The target was the flagellar assembly factor FliW.

Target sequence: MTLVPDELINQTELPGELYFPEGLPGFEDCRHYKLQPVEDMPFYSMICEENEAVGFIVTSPWFWIQGFEVELPDDVCEKIGITSPEEAEVLAIVTVRDPLDASTMNLAAPVAVSLKRRQAAQVVLTSPEWSTRVPLKGEGVAASVGLG

Starting binder sequence: MRFPGDLPPTERQRRRFERILYRLADKLPDPAAARARLDRLLRAGELSYHEIFFRFLDAYEASRR

Predicted starting complex, target first:
């Protein structure tokens, strides 16, 4: 009889501590982050544990774009311990604007997360199908069409 | 490793996305009615998550005027 320990242990919640073995570009000395949900919003704050002046807002691209797909390099997956898509998360750093639907996300350099190992890396894609400034509300923000 | 773009989100992602939407619905003046509407929209499957999100966010912001 298999108990349901995986449901308790593998309630692989996105919030919590993340370790970036190589940090983030431009912030290589910041490696420990705390990821916390932004209440009532499809965002998380990602704040450096030892320097609260360094922080980011992130989101899951699949919330915004149904056709989003990405291929993570095998060496990145091995480095941070991703063995299957079910154990991983892919996030995009958000540039927040007012109004919110003017915000954009960076899909050219997503953040890959191993949920089990709590390790992460920003991955600069070599053939990005998406720009660094993809609108969160494509139809509304894309009034001028061809923003991408 | 490939994350497919033409399939529904993983069950974990789906539960997380729905949790976000239900929390927003709970902030509306009539949470029970809001949850019932959200249930119907999710069951129908005709709107994307962001379309539902902005509808409920607009309602929330209107309720705060």
């Amino acid at each position: 009889m298999t108990l349901v320990p995986d449901e308790l242990i593998n309630q692989t919640e996105l919030p919590g501590e993340l370790y970036f073995p190589e940090g983030l570009p431009g912030f290589e000395d910041c490696r420990h982050y705390k990821l916390q949900p932004v209440e009532d919003m499809p965002f998380y704050s990602m704040i450096c544990e030892e320097n609260e002046a360094v922080g980011f807002i992130v989101t899951s691209p699949w919330f915004w774009i149904q056709g989003f797909e990405v291929e993570l390099p095998d060496d990145v997956c091995e480095k941070i311990g991703i063995t299957s898509p079910e154990e991983a998360e892919v996030l995009a750093i958000v540039t927040v604007r007012d109004p919110l639907d003017a915000s954009t996300m960076n899909l050219a350099a997503p953040v890959a997360v191993s949920l089990k190992r709590r390790q992460a890396a920003q991955v600069v894609l070599t053939s990005p199908e998406w720009s660094t400034r993809v609108p969160l509300k494509g139809e509304g923000v894309a009034a001028s069409v061809g923003l991408g | 490793m490939r994350f497919p773009g033409d399939l529904p989100p993983t069950e974990r992602q789906r539960r997380r996305f729905e949790r976000i939407l239900y929390r927003l619905a709970d902030k509306l003046p009539d949470p029970a009615a809001a949850r019932a509407r959200l249930d119907r929209l999710l069951r129908a499957g005709e709107l994307s998550y962001h379309e539902i999100f902005f509808r409920f966010l607009d309602a929330y912001e209107a309720s705060r005027r």

Every structure and binding effect described here was predicted by computation, not measured.

## Trial 1: F3L+Y49F

The starting binder was the first parent. Its loop residue F3 lay in a hydrophobic patch of target W62, V70, L72, P85, A88 and V90, while its Y49 touched target F63. F3L+Y49F was predicted to render the binder neither more nor less potent, and the parent was kept. L3 retained every partner except target V90, and F49 still met target F63, suggesting that neither the ring at position 3 nor the hydroxyl at 49 was essential.

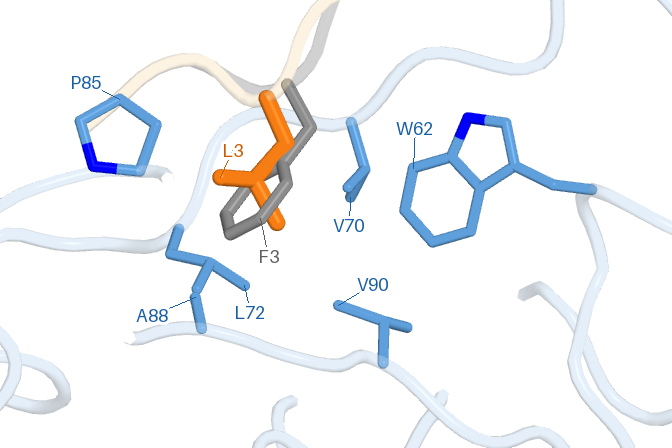
F3L beside target W62, V70, L72 and V90, with the old side chain gray, the new one orange and target residues blue. The close-ups each come from a single predicted structure, whose polar contacts are dashed; only those that persist from model to model count as bonds in the text.

## Trial 2: R12E+L57I

Binder R12 formed a salt bridge with target E89 and hydrogen bonds to the target backbone at E86 and A88; binder L57 only grazed target L100. With R12E+L57I, the modelled binder appeared to bind less tightly and was discarded. It could not be placed reliably on the target, but a glutamate facing that acidic surface would probably be repelled.

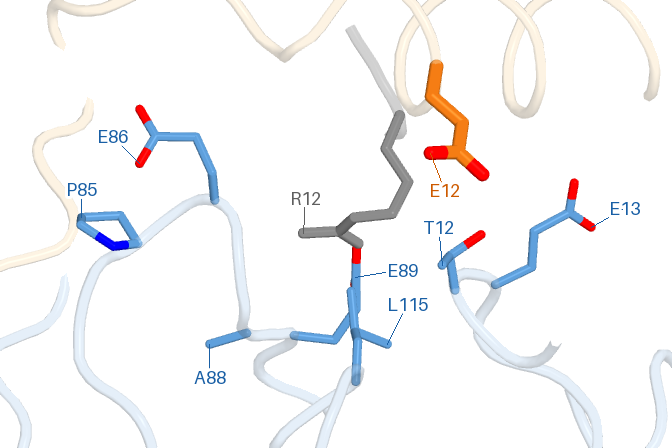
R12E near target E86, A88 and E89.

## Trial 3: F17W+F54Q

Binder F17 rested on target S60, W62 and F63, and binder F54 on target W64, D101 and K137. In predicted binding, F17W+F54Q versus the parent favored the parent, which stayed. No dependable structure emerged. Tryptophan may have been too bulky, or glutamine too polar for an aromatic neighbor.

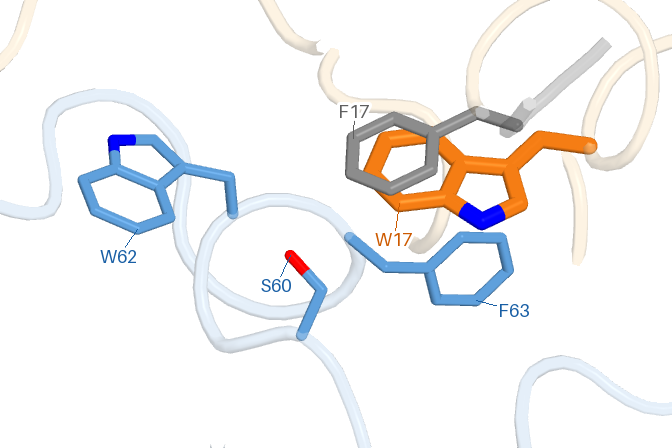
F17W against target S60, W62 and F63.

## Trial 4: F17K+Y49F

Binder F17 and Y49 both touched target F63. As long as F17K+Y49F was included, the binder was expected to underperform the parent, so the pair was dropped. The new contacts were uncertain. Because Y49F had been tolerated in trial 1, the likelier cause was a charged lysine against the target's aromatic rings.

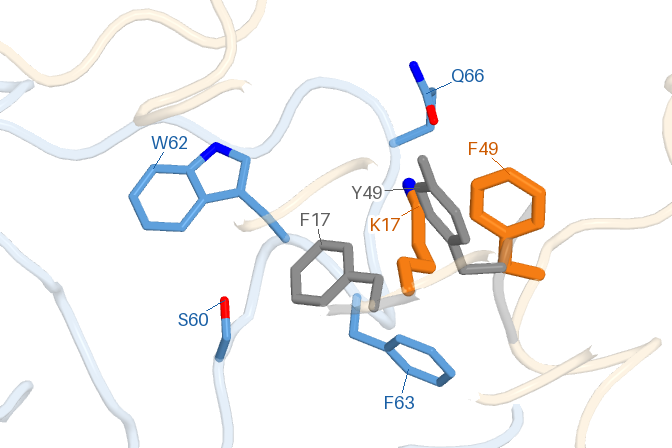
F17K+Y49F around target W62, F63 and Q66.

## Trial 5: R12Y+R16L

Binder R12 and R16 both paired with target E89, and R16 also leaned on target L14 and Y44. R12Y+R16L rendered the binder less potent in the prediction and was not kept. Its placement was unresolved, but neutral side chains cannot form salt bridges, which plausibly explained the loss.

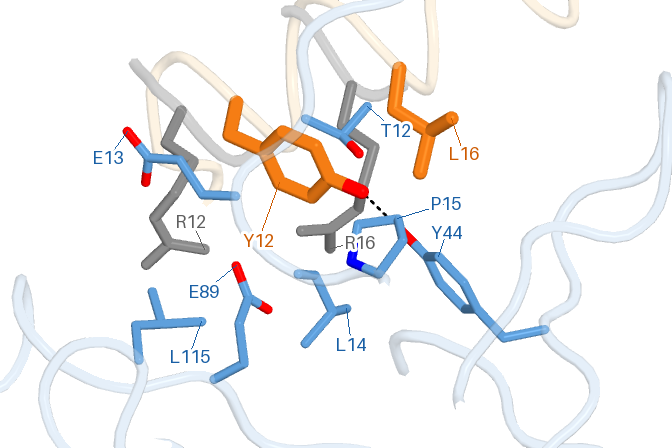
R12Y+R16L near target L14, Y44 and E89.

## Trial 6: F53V+F54V

Binder F53 nestled among target M41, P42, F63, W64 and L100, and its neighbor F54 shared target W64. With F53V+F54V, the modelled binder appeared to bind far less tightly and was rejected. No trustworthy complex was found. Valines probably could not fill the space left by the rings, and their beta-branched shape suits helices poorly.

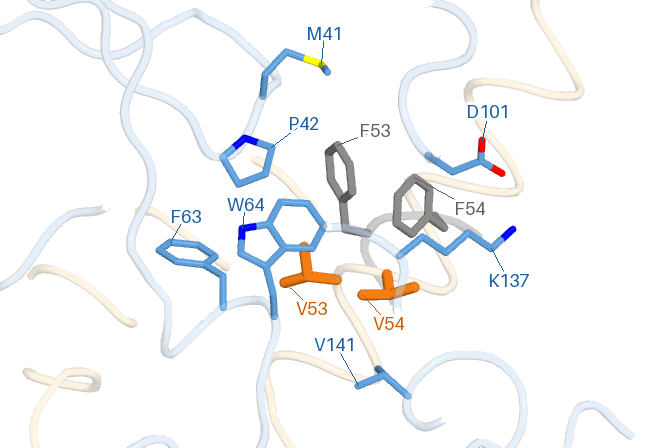
F53V+F54V facing target M41, P42, F63 and W64.

## Trial 7: G5E+F53I

Binder G5 brushed target G67, F68 and E69, while F53 covered the target's hydrophobic surface around F63. G5E+F53I versus the parent gave a large predicted binding advantage to the parent, which was retained. The variant's position was unclear. A second large loss involving position 53 suggested that its ring mattered, although E5 might also have repelled target E69.

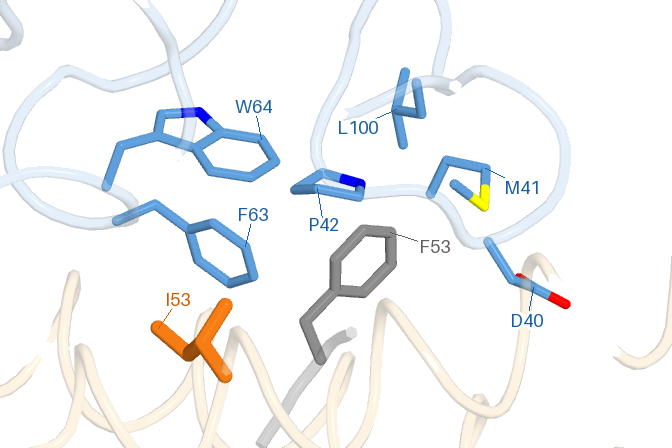
F53I among target M41, P42, F63 and W64.

## Trial 8: G5Y+L24Y

Binder G5 skimmed the target loop around F68, and binder L24 had no lasting target contact. With G5Y+L24Y included, the binder was expected to underperform the parent and was set aside. Without a reliable structure, contacts could not explain the result.

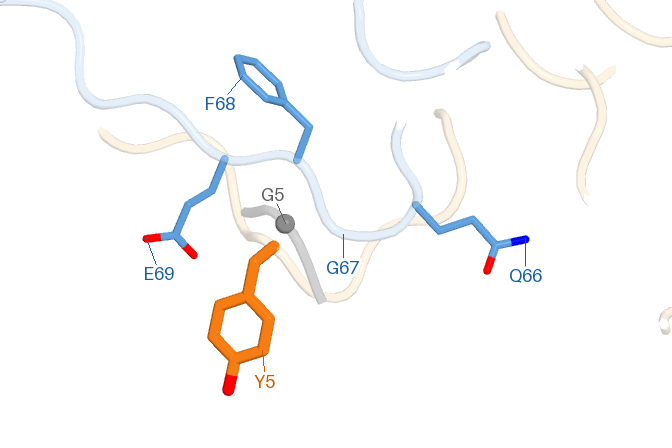
G5Y beside target Q66, G67, F68 and E69.

## Trial 9: F3A+F17Y

Binder F3 and F17 both pressed against target W62. F3A+F17Y was computed to render the binder less potent, so the parent stood. The bound arrangement was uncertain. Alanine may have given up packing that leucine had preserved at position 3, or the added hydroxyl at 17 may have fitted poorly.

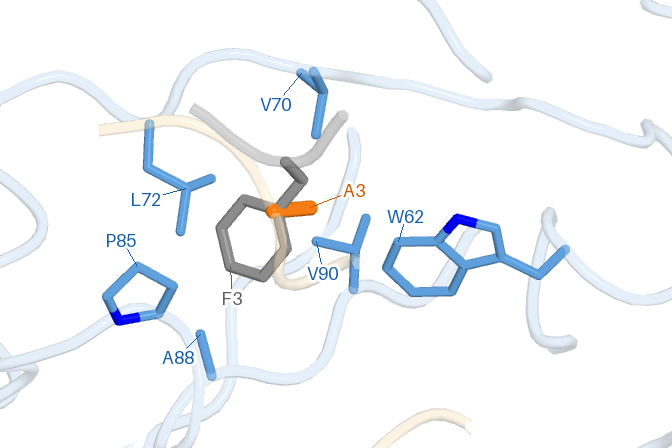
F3A near target W62, V70, L72 and P85.

## Trial 10: R12K+K27Y

Binder R12 engaged target E89 and the nearby backbone, while binder K27 formed a salt bridge with target D40. With R12K+K27Y, the binder was predicted to bind less tightly, and neither change was kept. No clear binding mode emerged. Lysine keeps arginine's charge but not its spread of hydrogen bonds, and tyrosine cannot form a salt bridge; either could have been responsible.

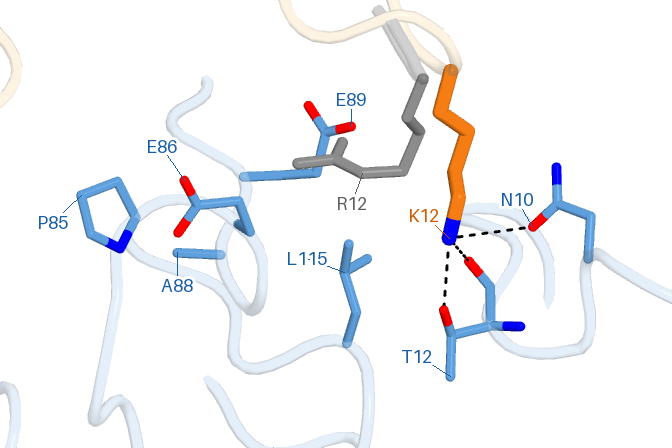
R12K near target E86, A88 and E89.

## Trial 11: R19K+I20L

Binder I20 touched target M41 and P42, whereas R19 had no consistent target partner. For R19K+I20L versus the parent, the predicted binding advantage went to the variant, which became the new parent. L20 kept the old contacts and also reached target D40 and F63, although binder F53 lost target L100. K19 stayed unengaged, so leucine's different shape was the likelier contributor, but it was not tested alone.

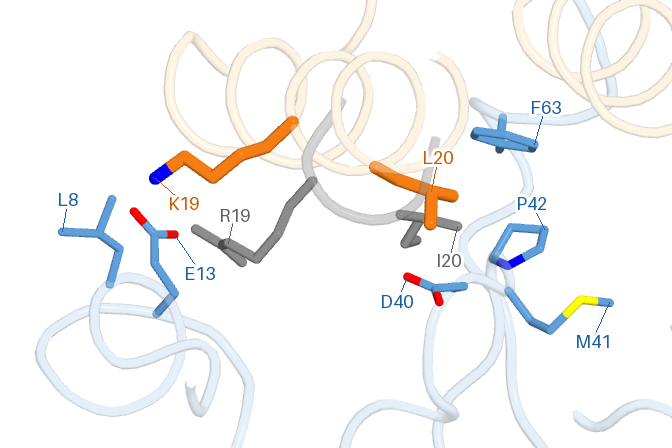
R19K+I20L with target D40, M41, P42 and F63.

## Trial 12: G5S+H50G

In this parent, G5 made a backbone hydrogen bond with target G67. Binder H50 lay against target F63, W64 and K137 and hydrogen-bonded to the backbone of F63 and W64. As long as G5S+H50G was included, the binder was expected to outbind the parent by a wide margin, and both changes were carried forward.

The binder shifted on the target. Its S5 met target E69, and G50 kept only the backbone bond to target F63. Binder F3 left target W62 and gained target C77 and I82, binder L7 reached target P85, and binder R2 lost its salt bridge to target E69. Removing the histidine may have let the helix settle more comfortably, though the serine could also have driven the rearrangement.

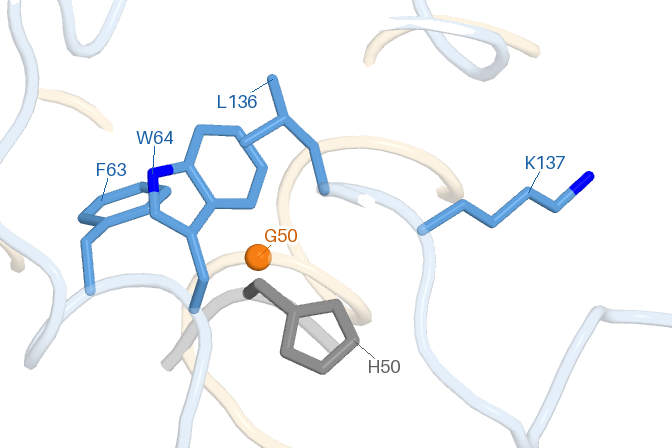
H50G beside target F63, W64, L136 and K137.

## Trial 13: R16F+Y49I

Binder R16 now hydrogen-bonded to target Y44 and paired with target E89, while Y49 held target F63 through packing and a backbone hydrogen bond. R16F+Y49I was predicted to render the binder far less potent and was rejected. F16 and I49 still touched target Y44 and F63, respectively, but the polar links vanished. The binder also moved, and its F17 lost target W62. Hydrophobic contact apparently could not replace those directional bonds, though the two changes were not separated.

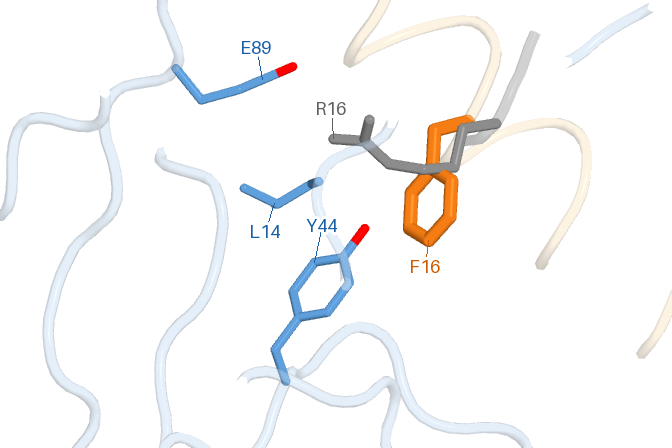
R16F near target L14, Y44 and E89.

## Trial 14: L7A+R15E

Binder L7 sat against target W62, L72 and P85, and binder R15 paired with target D6 and touched target I9. With L7A+R15E, the modelled binder appeared to bind about as tightly, and the parent remained. Neither new residue held a steady contact, and binder R12 lost its salt bridge. However, binder F3 returned to target W62 and V70, perhaps compensating by refilling the patch that leucine had vacated.

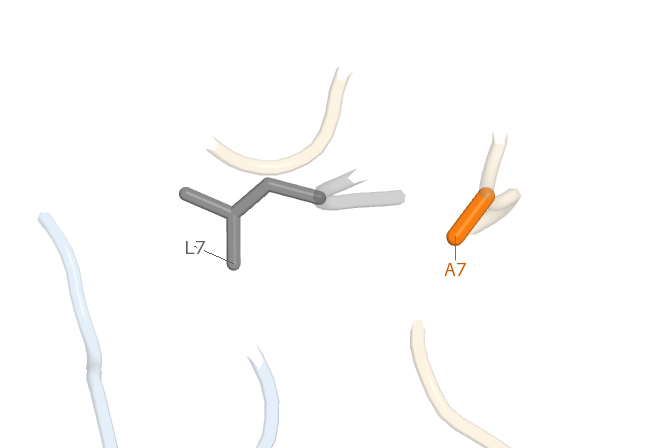
L7A with the old binder laid onto the new pose and no target residue close enough to be drawn.

## Trial 15: D6R+P9L

Binder D6 had no stable target contact, and binder P9 touched target W62. D6R+P9L versus the parent favored the variant in predicted binding, making it the next parent. R6 lay against target E69, and L9 stayed on target W62. Binder S5 gained target E71, Q13 gained target W62, and L7 formed a backbone hydrogen bond with target V70. A positive charge probably suited this acidic stretch, and removing proline may have freed the loop to fit alongside it.

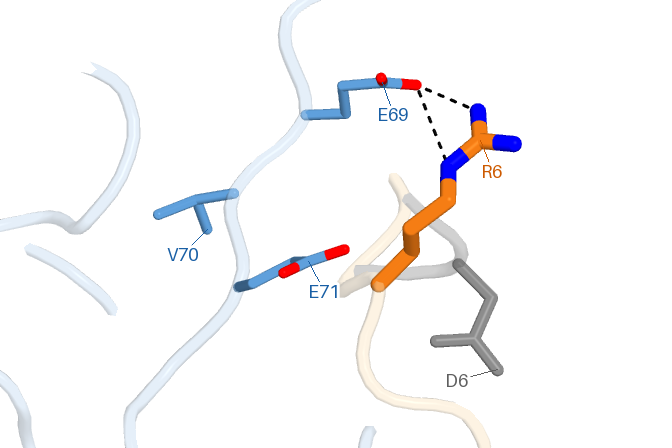
D6R near target E69, V70 and E71, with the old binder laid onto the new pose.

## Trial 16: F3R+Y49F

Binder F3 now rested on target C77, I82, T83, S84 and P85, and Y49 remained on target F63. With F3R+Y49F included, the binder was expected to track the parent closely, and the pair was not adopted. F49 preserved the tyrosine's contacts, while R3 found no lasting partner. Position 3 had seemingly become dispensable, perhaps because binder L7 now filled its original patch.

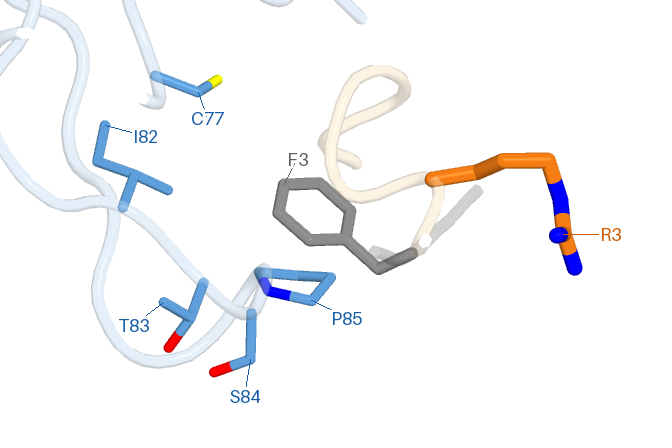
F3R beside target C77, I82, T83, S84 and P85.

## What FliW wants from a binder

The best design came from trial 15 and carried G5S+D6R+P9L+R19K+I20L+H50G. It was predicted to bind far better than the starting binder, with a confidently modelled interface.

Final sequence: MRFPSRLPLTERQRRRFEKLLYRLADKLPDPAAARARLDRLLRAGELSYGEIFFRFLDAYEASRR

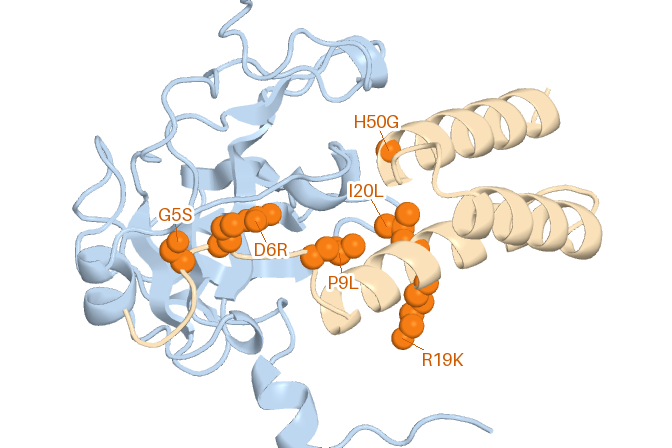
The final complex, with the target pale blue, the binder pale orange and side chains that differ from the start as orange spheres.

The predictions favored hydrophobic cover around target W62, F63 and W64: phenylalanines at binder positions 17, 53 and 54, tyrosine or phenylalanine at 49, and leucine at 20, extending to target M41 and P42. They also favored a sizeable nonpolar loop residue, from binder position 3 or 7, in the patch around target L72.

Against the target's acidic residues, the predictions favored binder R12 and R16 at target E89, binder K27 at target D40, and binder R6, introduced with L9, near target E69. Glycine at binder position 50, introduced with S5, accompanied the largest gain despite making fewer contacts than histidine.

The predictions disfavored variants that shrank binder F53 or F54, replaced R12 or R16, or put a larger or charged residue at 17. Since every trial paired two changes, these single-position preferences remain inferences.